The target was a transposase from Actinomycetes, or possibly one domain of it.

Target sequence: MAVEFVGIDPSTDRDHCPTVWVDPDAQEILFQGWNPRPETQADCEGTSPANGPVPDNEAIVRLPARMVPMIREACDAIERAQLR

The site combined a strand, a loop rich in charged residues, a helical face and a nearby tryptophan. The binder was an antibody Fv.

Starting sequences: VH: QVQLQESGPGLVKPSETLSLTCTVSGGSLIGKHSSWGWIRQPPGKGLEWIGSIVYGEITDYNPSLKSRVTISVDTSKNQFSLKMNSMTAADTAVYYCARRELDIFRLFGRLDVGLKVYWGQGTLVTVSS VL: QSALTQPPSVSGAPGQRVAISCTGSSADVELKASVHWYQQLPRTAPKLLIYGSDLRPSGVPDRFSGSQSGTSASLVITGLQPEDEADYFCQSLDIDDNAQVFGTGTKVTVL

Binder residues are marked HC (heavy chain) or LC (light chain) and numbered sequentially along each chain; unmarked residues belong to the target. All structures and binding effects here were predicted by computation, and none was measured.

## Candidate 1

The starting design served as the first reference and received HC V54L, R100Q and L111W. HC Val54 had rested against Arg66 and HC Leu111 against Phe5, while HC Arg100 hydrogen-bonded to the backbone of Pro10 and Thr12.

Predicted affinity was lower. The complex could not be modelled reliably, so losing those hydrogen bonds was only a possible cause.

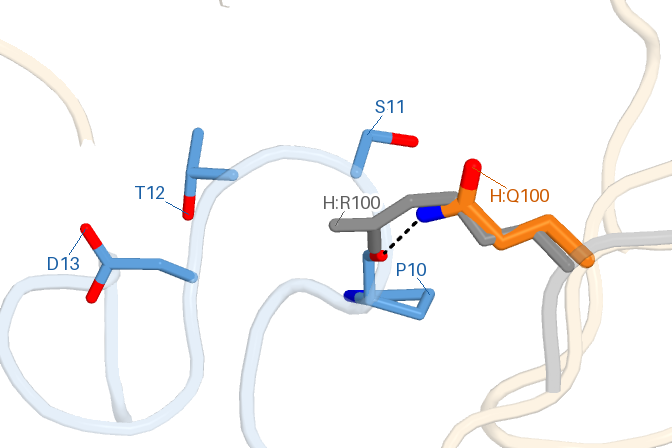
HC R100Q beside Pro10, Ser11, Thr12 and Asp13, with the old side chain gray, the new one orange and target residues blue. Throughout, dashed lines are the polar contacts of just the one model drawn; the text follows the consensus of the predictions, so the two can differ.

## Candidate 2

LC Y51R replaced a framework tyrosine that had no consistent contact with the target.

The predicted effect was positive, and this became the reference. The arginine formed a salt bridge with Asp13, the likely source of the gain. HC Leu115 also met Asp13, and Arg14 switched salt-bridge partners from HC Asp112 to LC Asp54.

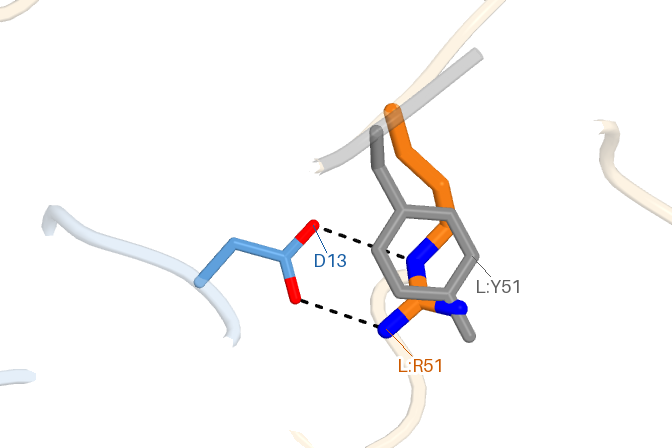
LC Y51R beside Asp13.

## Candidate 3

HC H33I, R100L and I104L came together. HC His33 had contacted Phe5 and Ile8, hydrogen-bonding to the latter's backbone. HC Arg100 bonded to the backbone of Ser11 and Thr12, and HC Ile104 touched Phe5.

The set was predicted to be severely damaging, and no trustworthy pose emerged. Aliphatic side chains cannot make those hydrogen bonds, which may explain the drop.

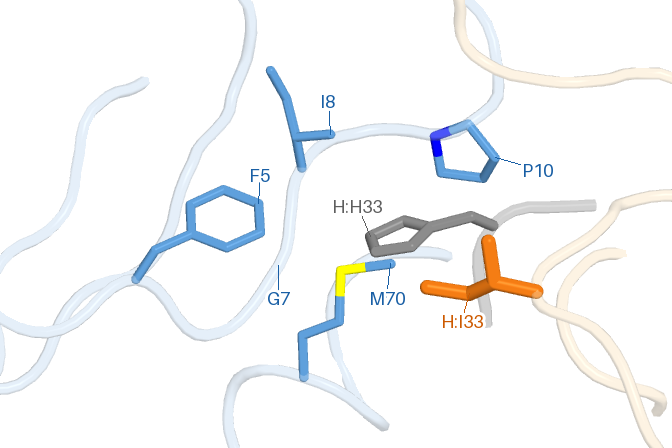
HC H33I overlaid on the reference pose, with Phe5, Gly7, Ile8, Pro10 and Met70.

## Candidate 4

HC D60E lengthened the acid paired with Arg66, and LC R51Y reverted the arginine paired with Asp13.

The pair was predicted to destabilize the complex. HC Glu60 kept its salt bridge, whereas LC Tyr51 only grazed Asp13, again suggesting that this aspartate favored a positive partner.

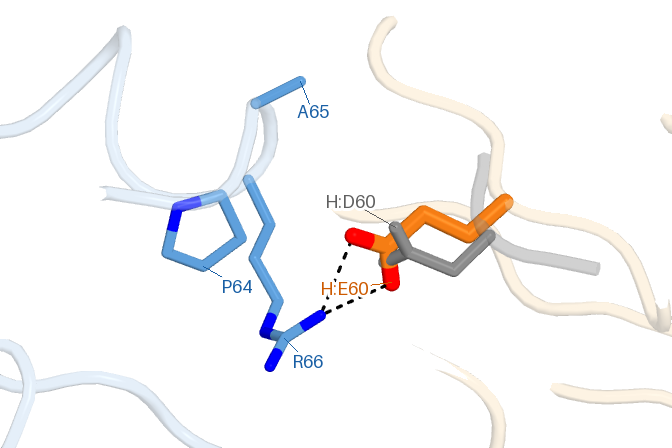
HC D60E near Pro64, Ala65 and Arg66.

## Candidate 5

HC L102I altered a leucine lying against Pro10, and LC G52D a glycine whose backbone bonded to Asp13 and Arg14.

The predicted effect was negative. HC Ile102 still met Pro10, but LC Asp52 sat close to Asp13, and the salt bridges from LC Arg51 and LC Asp54 disappeared. Repulsion between the acids was the probable cause.

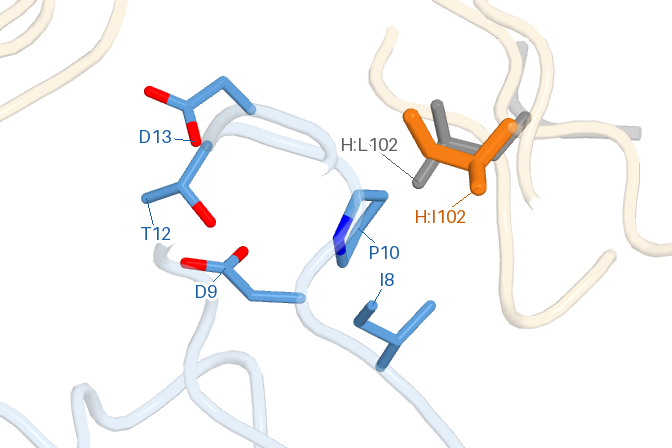
HC L102I with Ile8, Asp9, Pro10, Thr12 and Asp13.

## Candidate 6

HC S35T accompanied LC S34T and L93V. HC Ser35 had brushed Pro10 and Ser11, LC Ser34 had just reached Asp15, and LC Leu93 lay against Trp34.

The mutations were predicted to be tolerated, without benefit, and were dropped. LC Thr34 settled against Asp15, but LC Val93 lost Trp34 and HC His33 lost its bond to Ile8, so gains and losses perhaps cancelled.

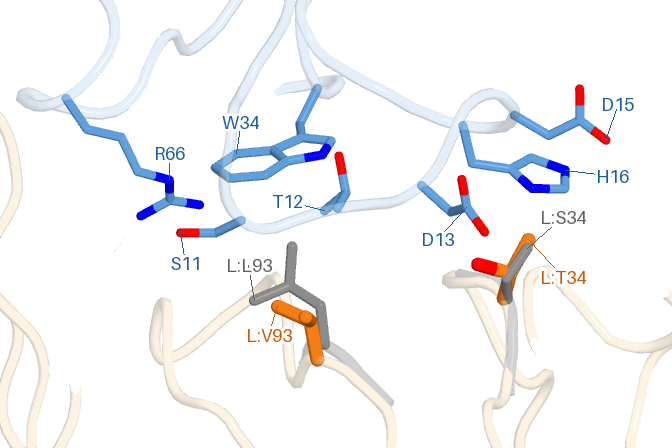
LC S34T and L93V with nearby residues including Ser11, Asp15 and Trp34.

## Candidate 7

Next came HC S34V, S35L and Y55E. Both serines had only skimmed Pro10, with HC Ser35 also near Ser11, while HC Tyr55 leaned on Pro69.

Predicted affinity was higher, and all three were kept. HC Leu35 now fitted against Pro10 and Ser11, while HC Val34 and HC Glu55 made little contact. Filling space beside the loop plausibly helped, though no mutation was tested alone.

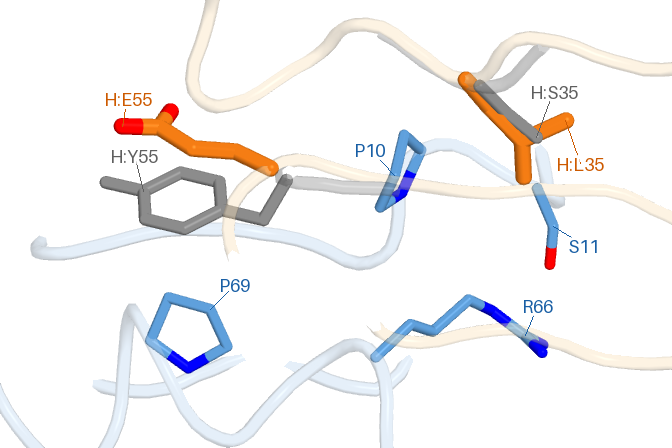
HC S35L and Y55E with Pro10, Ser11, Arg66 and Pro69.

## Candidate 8

HC V113T changed a valine touching Arg14. LC N98D changed an asparagine that touched Trp34 and hydrogen-bonded to Arg66.

Predicted affinity hardly moved, so the reference stood. HC Thr113 bonded to Asp13, and LC Asp98 formed a salt bridge with Arg66. These polar contacts may only have repaid the cost of shedding water.

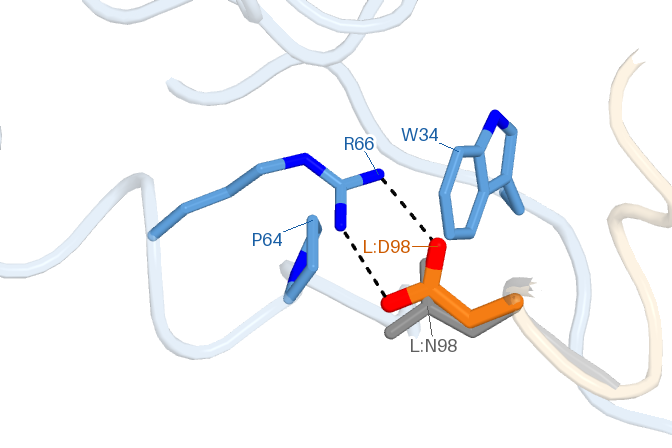
LC N98D beside Trp34, Pro64 and Arg66.

## Candidate 9

HC W36N replaced a tryptophan with no lasting target contact, and LC G52P the glycine whose backbone bonded to Asp13.

The combination was predicted to stabilize the complex and was carried forward. LC Pro52 pressed against Asp13, which gained a hydrogen bond from LC His36, although LC Arg51 now lay near the like-charged Arg14. Proline may have stiffened its loop, but an indirect contribution from HC Asn36 remained possible.

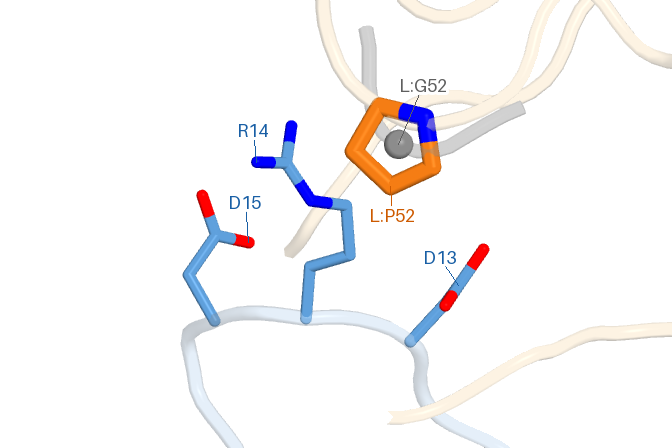
LC G52P with Asp13, Arg14 and Asp15.

## Candidate 10

LC L93Q and D96Y replaced the leucine on Trp34 and an aspartate salt-bridged to Arg37.

The predicted effect was about neutral, and neither was retained. LC Gln93 hydrogen-bonded to Ser11 and LC Tyr96 lay against Arg37, apparently an even exchange.

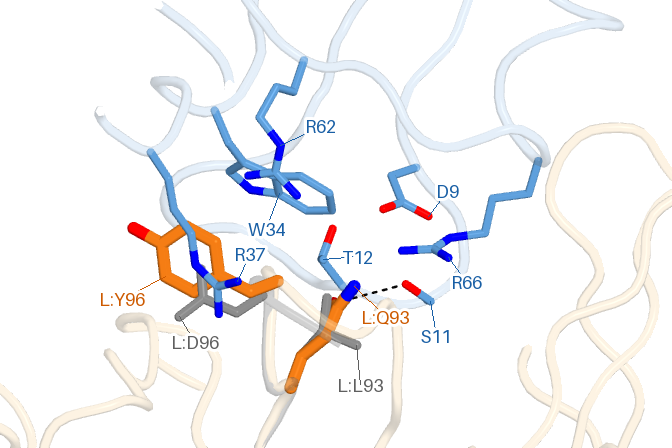
LC L93Q and D96Y with nearby residues including Ser11, Trp34 and Arg37.

## Candidate 11

HC K32Y and I104V joined LC I95L. HC Lys32 had bonded to the Val6 backbone, touched Met70 and paired with Glu73. HC Ile104 contacted Phe5, and LC Ile95 contacted Trp34 and Arg62.

Here predicted affinity was lower. Both aliphatic replacements preserved their contacts, while HC Tyr32 rested on Pro69 and Met70 without either polar interaction, making the lysine the likeliest loss.

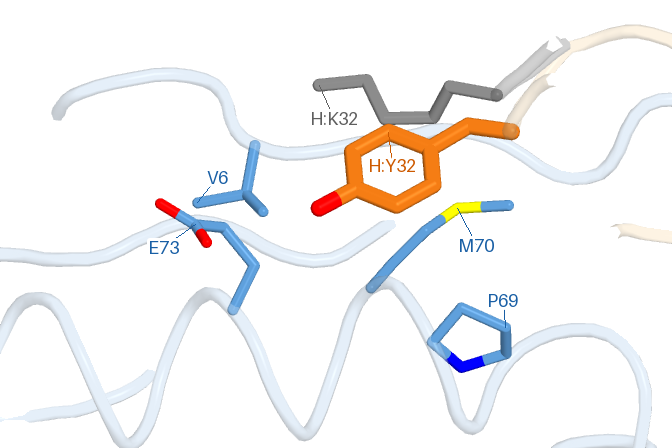
HC K32Y among Val6, Pro69, Met70 and Glu73.

## Candidate 12

HC L35F enlarged the leucine against Pro10 and Ser11, and LC L93I reshaped the one against Trp34.

This was predicted to be damaging. HC Phe35 additionally reached Arg66 and LC Ile93 added Thr12, but LC His36 lost its hydrogen bond to Asp13. The larger ring may have disturbed the fit around the loop.

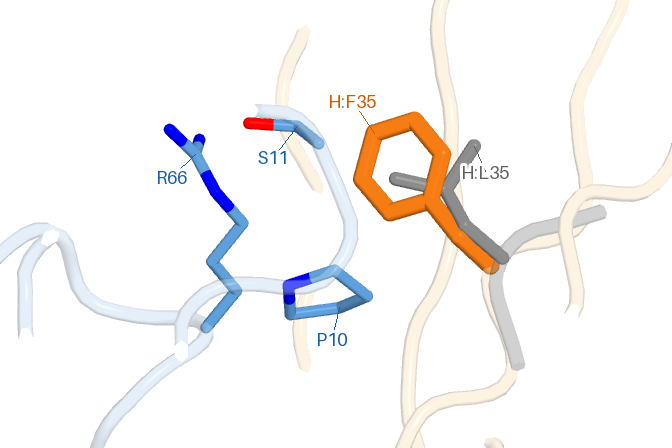
HC L35F with Pro10, Ser11 and Arg66.

## Candidate 13

HC E57G removed a side chain with no regular target contact, and LC N98Q extended the amide bonded to Arg66.

Predicted to be advantageous, both entered the reference. LC Gln98 held Arg66 while also reaching Trp34, and LC Asp96 gained a salt bridge with Arg62. The longer reach may have helped, as might the glycine's backbone freedom.

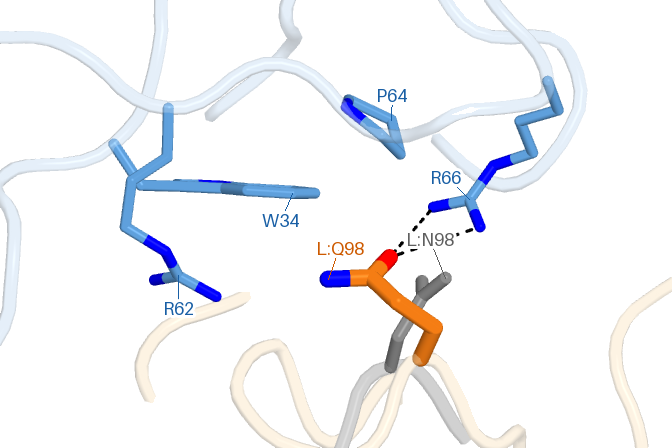
LC N98Q with Trp34, Arg62, Pro64 and Arg66.

## Candidate 14

HC V54M and LC P52N replaced residues resting on Arg66 and Asp13, respectively.

Predicted affinity was essentially unchanged, and the reference stayed. HC Met54 added Pro10 and Pro69, and LC Asn52 bonded to Asp13 and Asp15. Losses elsewhere, including the bond from LC His36 to Asp13, possibly offset these gains.

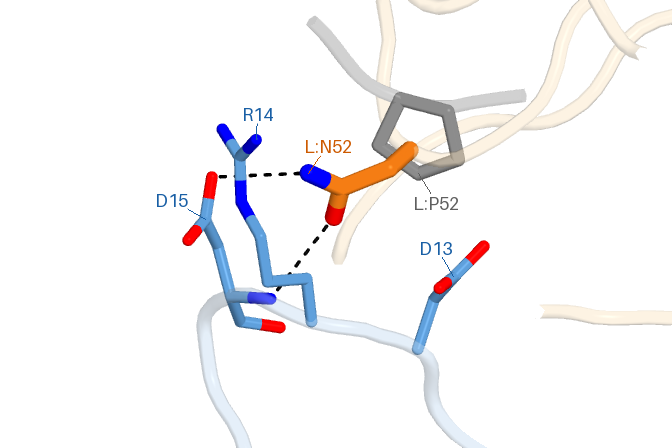
LC P52N beside Asp13, Arg14 and Asp15.

## Candidate 15

HC R100M replaced the arginine bonded to the backbone of Pro10 and Thr12, and HC L102I the leucine on Pro10.

Together they were predicted to destabilize the complex. HC Met100 scarcely reached Pro10, while HC Ile102 maintained contact. The missing hydrogen bonds were the likely cause, although the isoleucine had also appeared in candidate 5 and could have contributed.

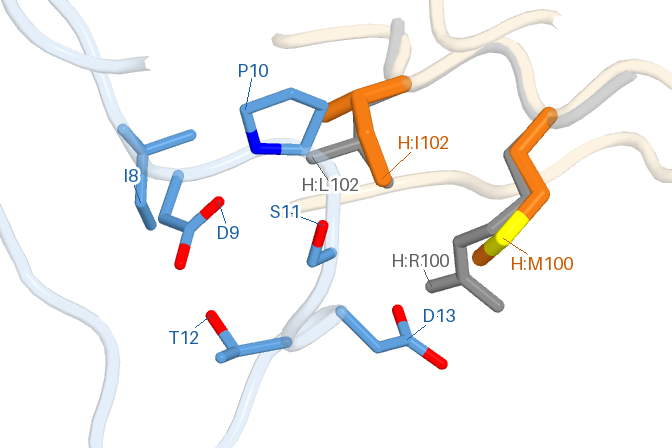
HC L102I and R100M along the stretch from Ile8 to Asp13.

## The resulting design

Candidate 13 was the best overall, with much higher predicted affinity than the start and an interface modelled with moderate confidence. It carried HC S34V, S35L, W36N, Y55E and E57G, with LC Y51R, G52P and N98Q.

Final sequences: VH: QVQLQESGPGLVKPSETLSLTCTVSGGSLIGKHVLNGWIRQPPGKGLEWIGSIVEGGITDYNPSLKSRVTISVDTSKNQFSLKMNSMTAADTAVYYCARRELDIFRLFGRLDVGLKVYWGQGTLVTVSS VL: QSALTQPPSVSGAPGQRVAISCTGSSADVELKASVHWYQQLPRTAPKLLIRPSDLRPSGVPDRFSGSQSGTSASLVITGLQPEDEADYFCQSLDIDDQAQVFGTGTKVTVL

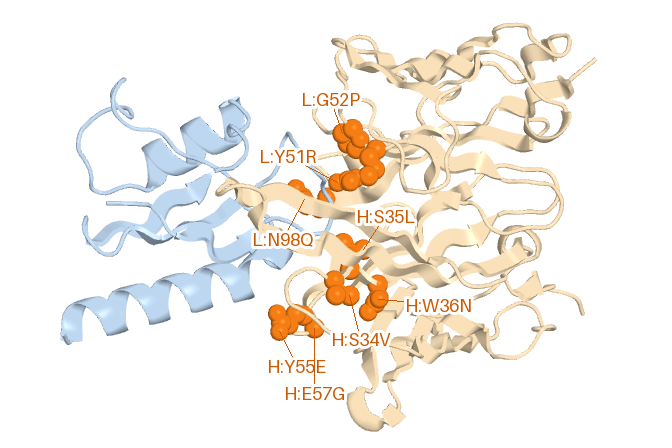
The whole final complex, with the target pale blue, the binder pale orange and the mutated side chains as orange spheres.

The predictions favored a positive partner for Asp13 at LC Arg51, the only mutation tested alone, supported by LC His36 and LC Pro52. They also favored hydrogen bonds to the target's backbone from HC Lys32, HC His33 and HC Arg100, with the lysine additionally pairing with Glu73. Leucine at HC position 35 suited Pro10 and Ser11, while HC Asp60 and LC Gln98 suited Arg66, the glutamine also covering Trp34.

The changes to avoid, each inferred from combined mutations, were an acid beside Asp13, an aromatic ring at HC position 35, and replacement of the side chains that bonded to the target's backbone.